# Design review: a minibinder against a Zoogloeaceae DUF2249 protein

The target was a DUF2249 domain-containing protein from Zoogloeaceae, or possibly one domain of it.

Target sequence: MEETAMFDTAVHSFDARGVAKRFRHAAIFGALEALSDGETMRFVNDHDPLPLLDQIQQRYGRQVGIAYVAREPGNIVIDFSVQVSEAAAGTAAAGTAAGSCGGGNGCGCSGG

Starting minibinder, 71 residues: SNIVDEIERAIKIFIEFLNKLGKRNKKEEAKRFLEMLLDALKDELSEEEIEEIRREAEEIIERIVDRVENQ

Modelled complex:
């Protein structure tokens, strides 16, 4: 973990434990709004924030993926991943193979 | 004063987060973030009190962004 964390360029922690309770809700939504498509916020908290998770799902739906990394008393770590392209690409599910261009096998992008 | 300290801590955490993301418009993003924090105060404080806090917090944003960008 320590070695991986030192070289993990995709880790974007936001430690909500340092944010006063009166501001925590606004701060978390503000941090989410700062993310671009494909970015992940690693949210760290001391308790399981079930009402917040419900609000996030109501507001963003599939545009924000939610995955627990750790779910223990006093150590809650949740990754919020922005996936606006995947939500919008629901109609391109049939064309997902085409949108996977970039393999050495010359994807379905007209063979060029 | 206590509220300003709380805002400063939140802003530090947010700007460090923006820095890890590689965002270039940290001042503008931090000012938007500040407005979200101030909105949480609108039922507790007068508009004059909030405006004073905004001025102090904007100076704090300038200092934190400058520090982060000069590291």
């Amino acid at each position: 973990m320590e070695e991986t964390a030192m070289f993990d360029t995709a880790v974007h922690s936001f430690d909500a434990r340092g944010v006063a309770k009166r501001f925590r809700h606004a701060a978390i939504f503000g941090a989410l709004e700062a993310l671009s498509d494909g970015e992940t916020m690693r949210f760290v908290n001391d308790h399981d924030p079930l009402p917040l998770l419900d609000q996030i799902q109501q507001r963003y739906g599939r545009q924000v993926g939610i995955a627990y990394v750790a779910r223990e008393p006093g150590n809650i770590v949740i990754d919020f991943s922005v996936q606006v392209s995947e939500a919008a690409a629901g109609t391109a599910a049939a064309g997902t193979a085409a949108g996977s261009c970039g393999g050495g096998n010359g994807c379905g992008c007209s063979g060029g | 004063s206590n509220i300003v300290d709380e805002i400063e801590r939140a802003i530090k955490i947010f700007i460090e987060f923006l820095n890890k993301l590689g965002k270039r418009n940290k001042k503008e993003e931090a000012k938007r973030f500040l407005e979200m924090l101030l909105d949480a105060l609108k039922d507790e404080l007068s508009e004059e009190e909030i405006e004073e806090i905004r001025r102090e917090a904007e100076e704090i944003i300038e200092r934190i962004v400058d520090r982060v960008e000069n590291q």

All structures and mutation effects described here were computed, and none was measured by experiment.

The site combined a helical face of the target, including Arg22, Phe23, Ala27, Gly30, Ala31 and Ala34, with strands carrying His12, Phe14, Glu39 and Met41. Target loops added Val19, Ala20, Leu35 and Ser36.

In the starting binder, helix 1 ran from Glu6, beside target Arg22, to Phe17 and Leu21, over the target's strands. Binder Lys23 followed in a loop, and helix 2 returned along the helical face. Helix 3 made no steady contact.

## Round 1: F14Y, E29M and L41I

The outcome of F14Y, E29M and L41I was a complex predicted to be more stable than the starting one. In helix 1, binder Phe14 had rested against target Phe14, Ala31 and Ala34, whereas the tyrosine lay on target Gly30. In helix 2, Met29 reached target Ala34 where glutamate had made no lasting contact, and Ile41 kept the leucine's contact with target Phe23.

The added nonpolar contact from Met29 may have helped, but no mutation was isolated. All three were carried forward as the baseline.

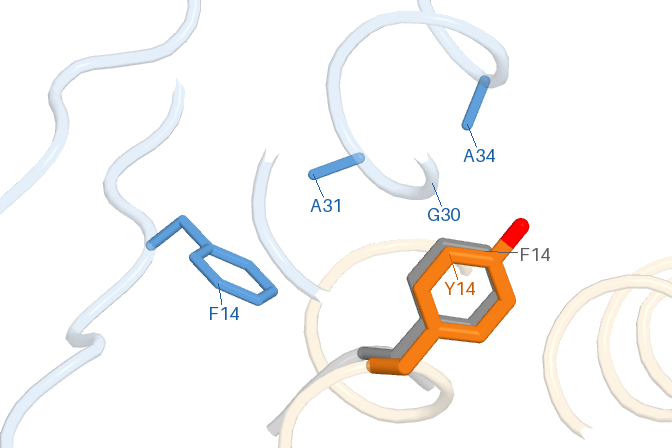
F14Y with target Phe14, Gly30, Ala31 and Ala34, showing the old side chain in gray, the new one in orange and target residues in blue. Each close-up shows one of several predicted models, with close polar atoms joined by dashes; some don't hold up in repeat predictions, and the text doesn't count them.

## Round 2: I53M, E62D and E69R

I53M, E62D and E69R left the binder predicted to hold the target about as tightly as the baseline did. All lay in helix 3 and had no steady target contact before or after, which probably explains the result. They were not kept.

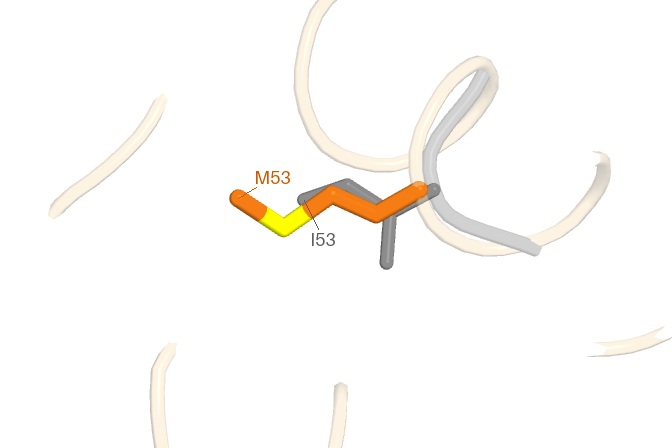
I53M, with no target residue near enough to be drawn.

## Round 3: I3F, F17V and L21K

For I3F, F17V and L21K, predicted binding was lower than the baseline's. Binder Phe17 had nestled among target His12, Ser13, Phe14, Ala31, Leu35 and Met41, while valine only grazed target Ser13 and Phe14. Elsewhere in helix 1, Lys21 gained a salt bridge to target Glu39, and Phe3 added contact with target Phe23.

These gains apparently could not replace a ring spanning the target's helix and strands, although the mutations were not separated. The baseline stood.

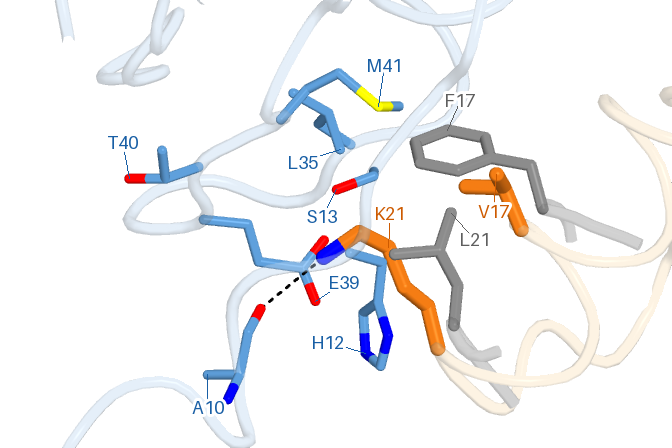
F17V and L21K with target Ala10, His12, Ser13, Leu35, Glu39, Thr40 and Met41.

## Round 4: L37M

Carrying L37M, the design was predicted to bind much like the baseline. Methionine lay against target Phe23 from helix 2, as leucine had, suggesting that a flexible nonpolar side chain of similar size served equally well. A new hydrogen bond from binder Tyr14 to the backbone of target Gly30 brought no evident benefit, and L37M was not adopted.

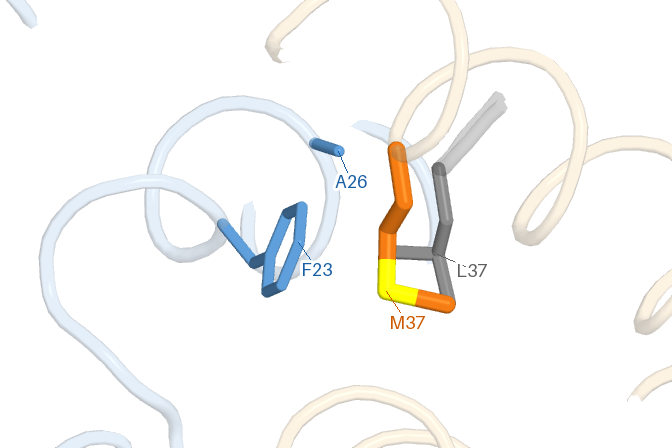
L37M with target Phe23 and Ala26.

## Round 5: E6D, A10R and L37R

With E6D, A10R and L37R, the binder was greatly impaired in predicted binding relative to the baseline. It could not be placed reliably on the target, so there were no new contacts to interpret.

Previously, binder Glu6 had paired with target Arg22, binder Ala10 had brushed target Val19, and binder Leu37 had leaned on target Phe23. Long, charged arginines plausibly suited these nonpolar spots poorly, especially near the target's own Arg22. The set was dropped.

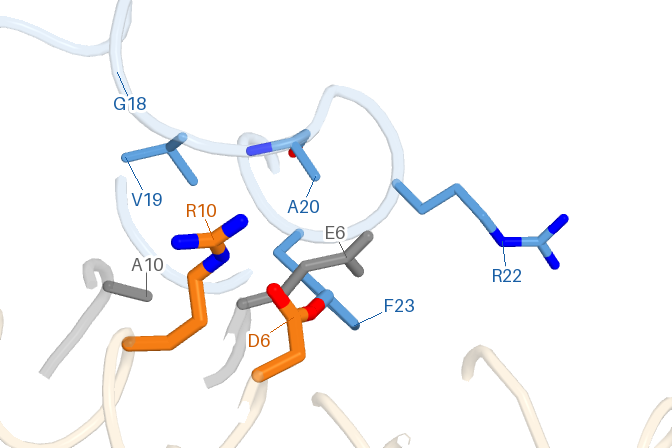
E6D and A10R with target Gly18, Val19, Ala20, Arg22 and Phe23.

## Round 6: F17H, L18I and F33L

The outcome of F17H, L18I and F33L was essentially unchanged predicted stability. Binder His17 retained contact with target Phe14, Ala31 and Met41 and formed a hydrogen bond to the Ala31 backbone, so a smaller, polar ring seemed able to stand in for phenylalanine.

Binder position 18 stayed at the fringe of target Ala34. In helix 2, Leu33 only skimmed target Ala27 and Gly30, which the phenylalanine had covered. The baseline was retained.

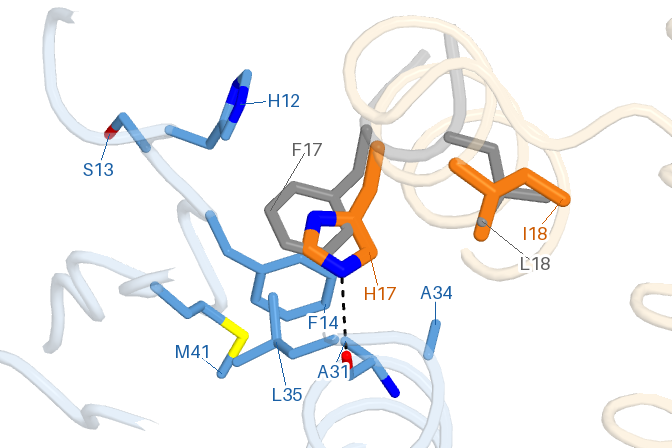
F17H and L18I with target His12, Ser13, Phe14, Ala31, Ala34, Leu35 and Met41.

## Round 7: K20S

K20S left the binder predicted to hold the target more tightly than the baseline did. Near the end of helix 1, Lys20 had made only glancing contact with target His12 and Ser13. Serine formed hydrogen bonds with target His12, including a backbone interaction. Binder Tyr14 also shifted from target Gly30 onto target Phe14.

Serine holds its hydroxyl close to the helix, which probably suited the nearby strand better than a long, mobile lysine. K20S joined the baseline.

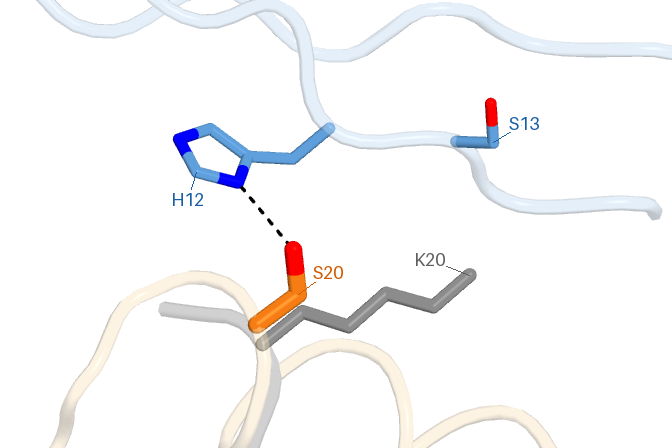
K20S with target His12 and Ser13.

## Round 8: I3F, A10L and L37W

For I3F, A10L and L37W, computed binding was far lower than for the new baseline. Each larger side chain gained contact: binder Phe3 with target Arg22, Leu10 with target Phe23 and Ala27, and Trp37 with target Ala26.

However, binder Tyr14 left target Phe14 and Ala34, and binder Lys23 lost its salt bridge to target Glu39. Extra bulk around target Phe23 may have disturbed the fit farther along the site. None was kept.

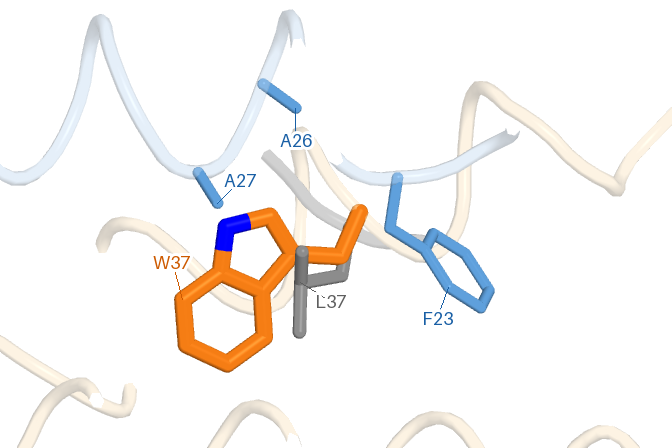
L37W with target Phe23, Ala26 and Ala27.

## Round 9: Y14N, K23V and M36A

Carrying Y14N, K23V and M36A, the design was predicted to be a weaker binder than the baseline. Asn14 gave up the ring's packing against target Phe14, Ala31 and Ala34. In the binder's loop, Val23 lost lysine's hydrogen bonds to target Ser36 and the Ala34 backbone, along with the salt bridge to target Glu39. Binder Ala36 fell short of target Phe29 and Gly30.

Any of these losses could have contributed, and the baseline stood.

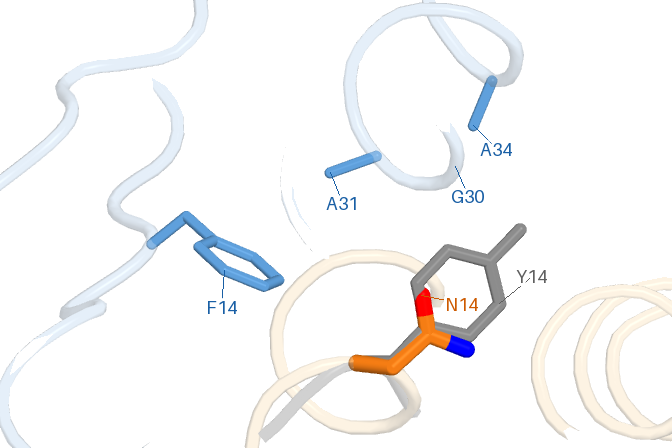
Y14N with target Phe14, Gly30, Ala31 and Ala34.

## Round 10: E44Q, I61V and R67E

With E44Q, I61V and R67E, the binder was about unchanged from the baseline in modelled binding. Neutral Gln44 in helix 2 lost the salt bridge to target Arg22, while the helix 3 mutations stayed clear of the target. That bridge therefore appeared to contribute little, as is common for charge pairs exposed to water. The mutations were not carried forward.

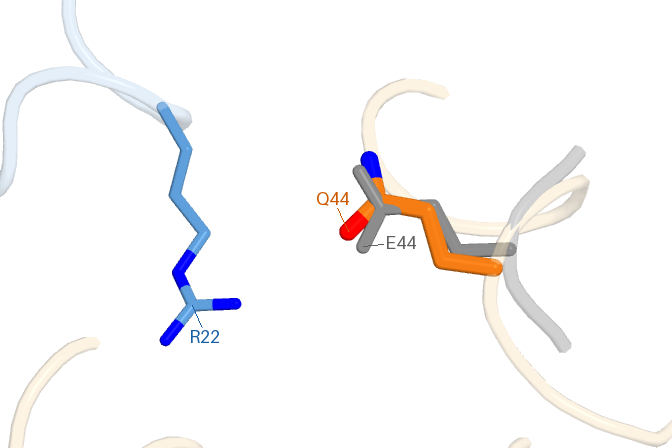
E44Q with target Arg22.

## Round 11: I3V, I13P and Y14K

The outcome of I3V, I13P and Y14K was a large predicted destabilization of the complex. Binder Pro13 still met target Phe14 but lost target Gly18. Binder Lys14 exchanged aromatic packing for a hydrogen bond to the backbone of target Gly30, and binder position 3 remained marginal.

Proline lacks the amide hydrogen that a helix needs, so distortion of helix 1 may have compounded the loss of the ring. The set was discarded.

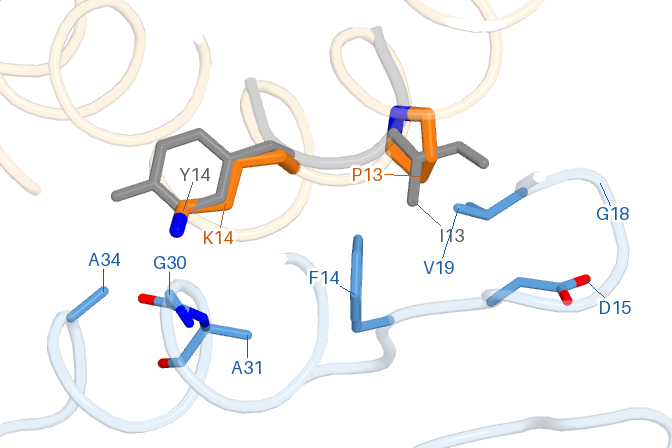
Y14K and I13P with target Phe14, Asp15, Gly18, Val19, Gly30, Ala31 and Ala34.

## Round 12: I13L, F17T and K23F

I13L, F17T and K23F left the binder expected to hold the target far less tightly than the baseline did. Thr17 scarcely reached target Phe14 and vacated the rest of the ring's pocket. Binder Phe23 rested on target Ala34 without lysine's polar bonds, and binder Leu13 lost target Gly18.

Removing the central packing and the neighboring polar contacts together probably accounted for the size of the drop. The baseline was retained.

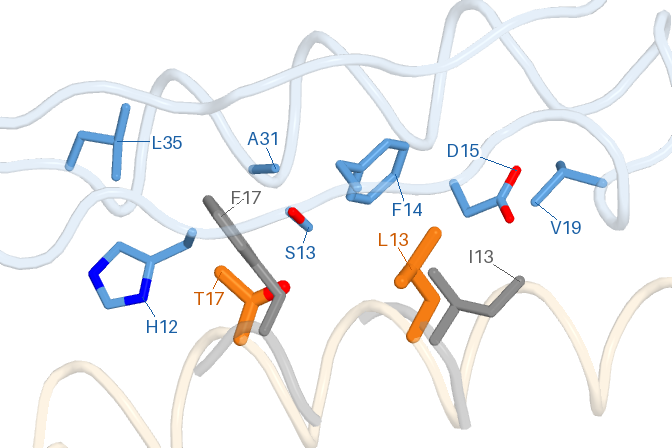
F17T and I13L with target His12, Ser13, Phe14, Asp15, Val19, Ala31 and Leu35.

## Round 13: E6N, K23R and E44F

For E6N, K23R and E44F, predicted binding held steady against the baseline. Binder Arg23, also a positively charged hydrogen bond donor, reproduced lysine's interactions with target Ala34, Ser36 and Glu39. Binder Asn6 stayed against target Ala20 and Phe23.

Neither Asn6 nor binder Phe44 could form a salt bridge with target Arg22, again suggesting that charge pairing there was dispensable. None was adopted.

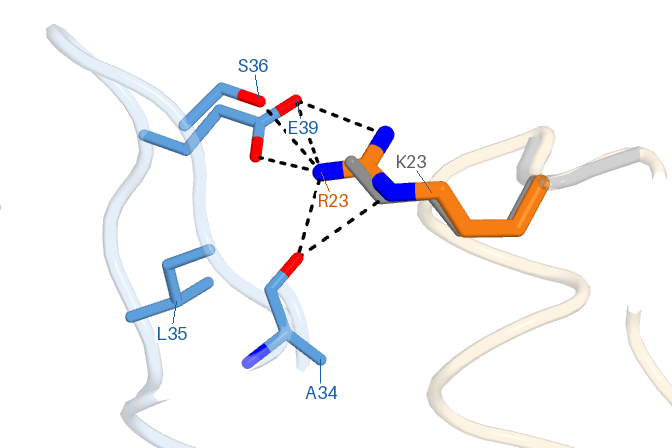
K23R with target Ala34, Leu35, Ser36 and Glu39.

## Round 14: S20K, M29L and R67E

Carrying S20K, M29L and R67E, the design was predicted to be a far weaker binder than the baseline. Restoring Lys20 removed the hydrogen bonds to target His12, and Leu29 lost methionine's contact with target Ala34. Binder position 67 remained outside the interface.

The result agreed with round 7 on the value of serine, and its size suggested that losing Met29 might also have mattered. The baseline stood.

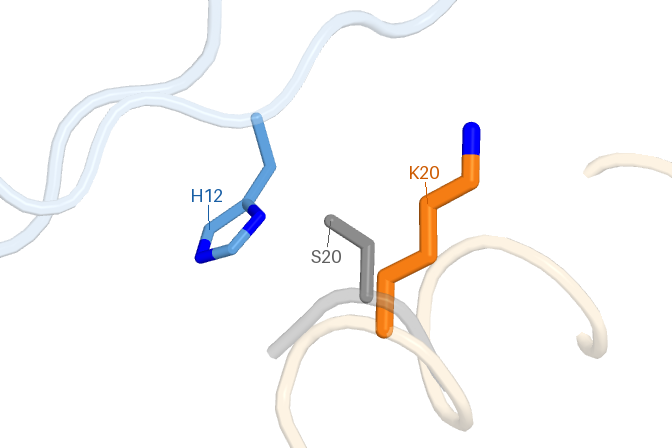
S20K with target His12.

## Round 15: Y14F, K23R and A57G

With Y14F, K23R and A57G, the binder was roughly level with the baseline in computed binding. Phenylalanine covered target Phe14, Ala31 and Ala34 just as tyrosine had, implying that the ring mattered more than its hydroxyl. Binder Arg23 again preserved the loop's polar contacts, and Gly57 in helix 3 stayed off the target. The set was not kept.

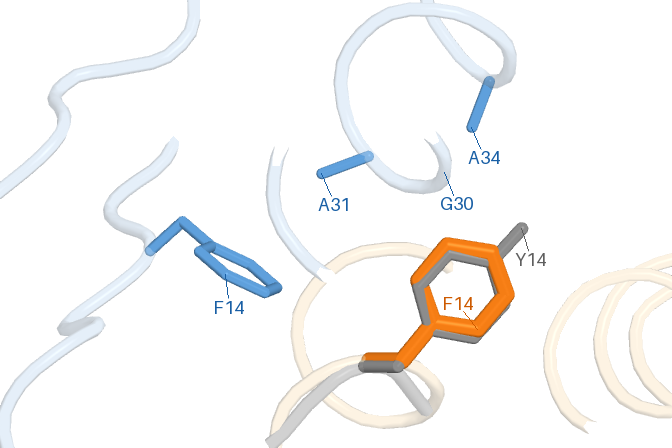
Y14F with target Phe14, Gly30, Ala31 and Ala34.

## Round 16: F17G

The outcome of F17G was a complex predicted to be far less stable than the baseline. Glycine left only a faint contact with target His12 and none with target Phe14, Ala31, Leu35 or Met41. Binder Ser20 also lost its hydrogen bonds to target His12, and binder Tyr14 parted from target Phe14.

This lone mutation suggested that Phe17 both filled the pocket and positioned its neighbors, although glycine may also have loosened the helix. Phe17 was retained.

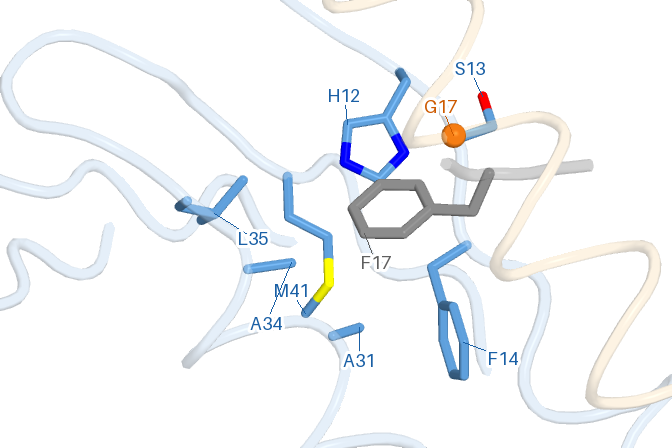
F17G with target His12, Ser13, Phe14, Ala31, Ala34, Leu35 and Met41.

## Round 17: R9M, I13N and E44L

R9M, I13N and E44L left the binder predicted to hold the target less tightly than the baseline did. Asn13 traded packing against target Phe14 and Gly18 for a hydrogen bond to the backbone of target Asp15. Binder Met9, like arginine, only grazed target Gly18, and binder Leu44 lost the bridge to target Arg22.

Since other replacements of Glu44 had been tolerated, I13N was the likeliest cause, though it was not isolated. The set was dropped.

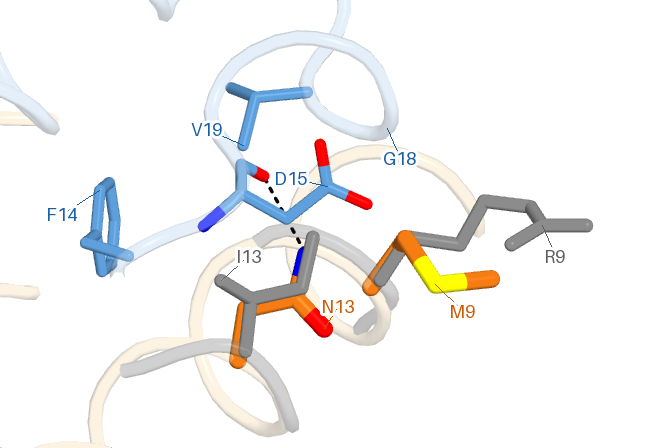
I13N and R9M with target Phe14, Asp15, Gly18 and Val19.

## The resulting design: F14Y, K20S, E29M and L41I

The best design was the baseline established in round 7. Its predicted binding was far better than the starting design's, and its interface was modelled with confidence.

Final sequence: SNIVDEIERAIKIYIEFLNSLGKRNKKEMAKRFLEMLLDAIKDELSEEEIEEIRREAEEIIERIVDRVENQ

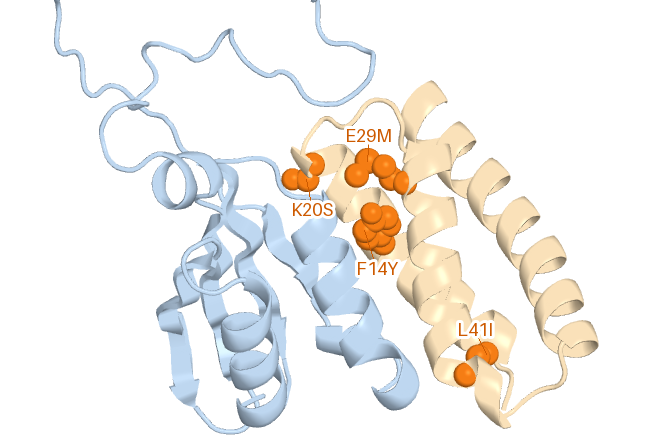
The whole final complex, with the target in pale blue, the binder in pale orange and side chains that differ from the start as orange spheres.

## What this target wants from a binder

The predictions favored a ring at binder position 17, against target Phe14, Ala31 and Met41, and serine at position 20 to hydrogen bond with target His12. Single mutations supported both Phe17 and Ser20, and histidine appeared tolerable at 17.

Evidence for the other binder positions came mostly from combined mutations. It favored isoleucine at 13, phenylalanine or tyrosine at 14, and lysine or arginine at 23 to engage target Ala34, Ser36 and Glu39. On helix 2, it favored keeping methionine at 29 and 36 over the target's helical face, with leucine or methionine at 37 against target Phe23. Salt bridges to target Arg22 and the changes tried in helix 3 seemed to matter little.

The predictions argued against small side chains at binder position 17, lysine at 20, proline or asparagine at 13, losing the ring at 14, and adding bulk or positive charge at 10 and 37 together. Extra contacts were no guarantee of better predicted binding when the packing around target Phe14 was disturbed.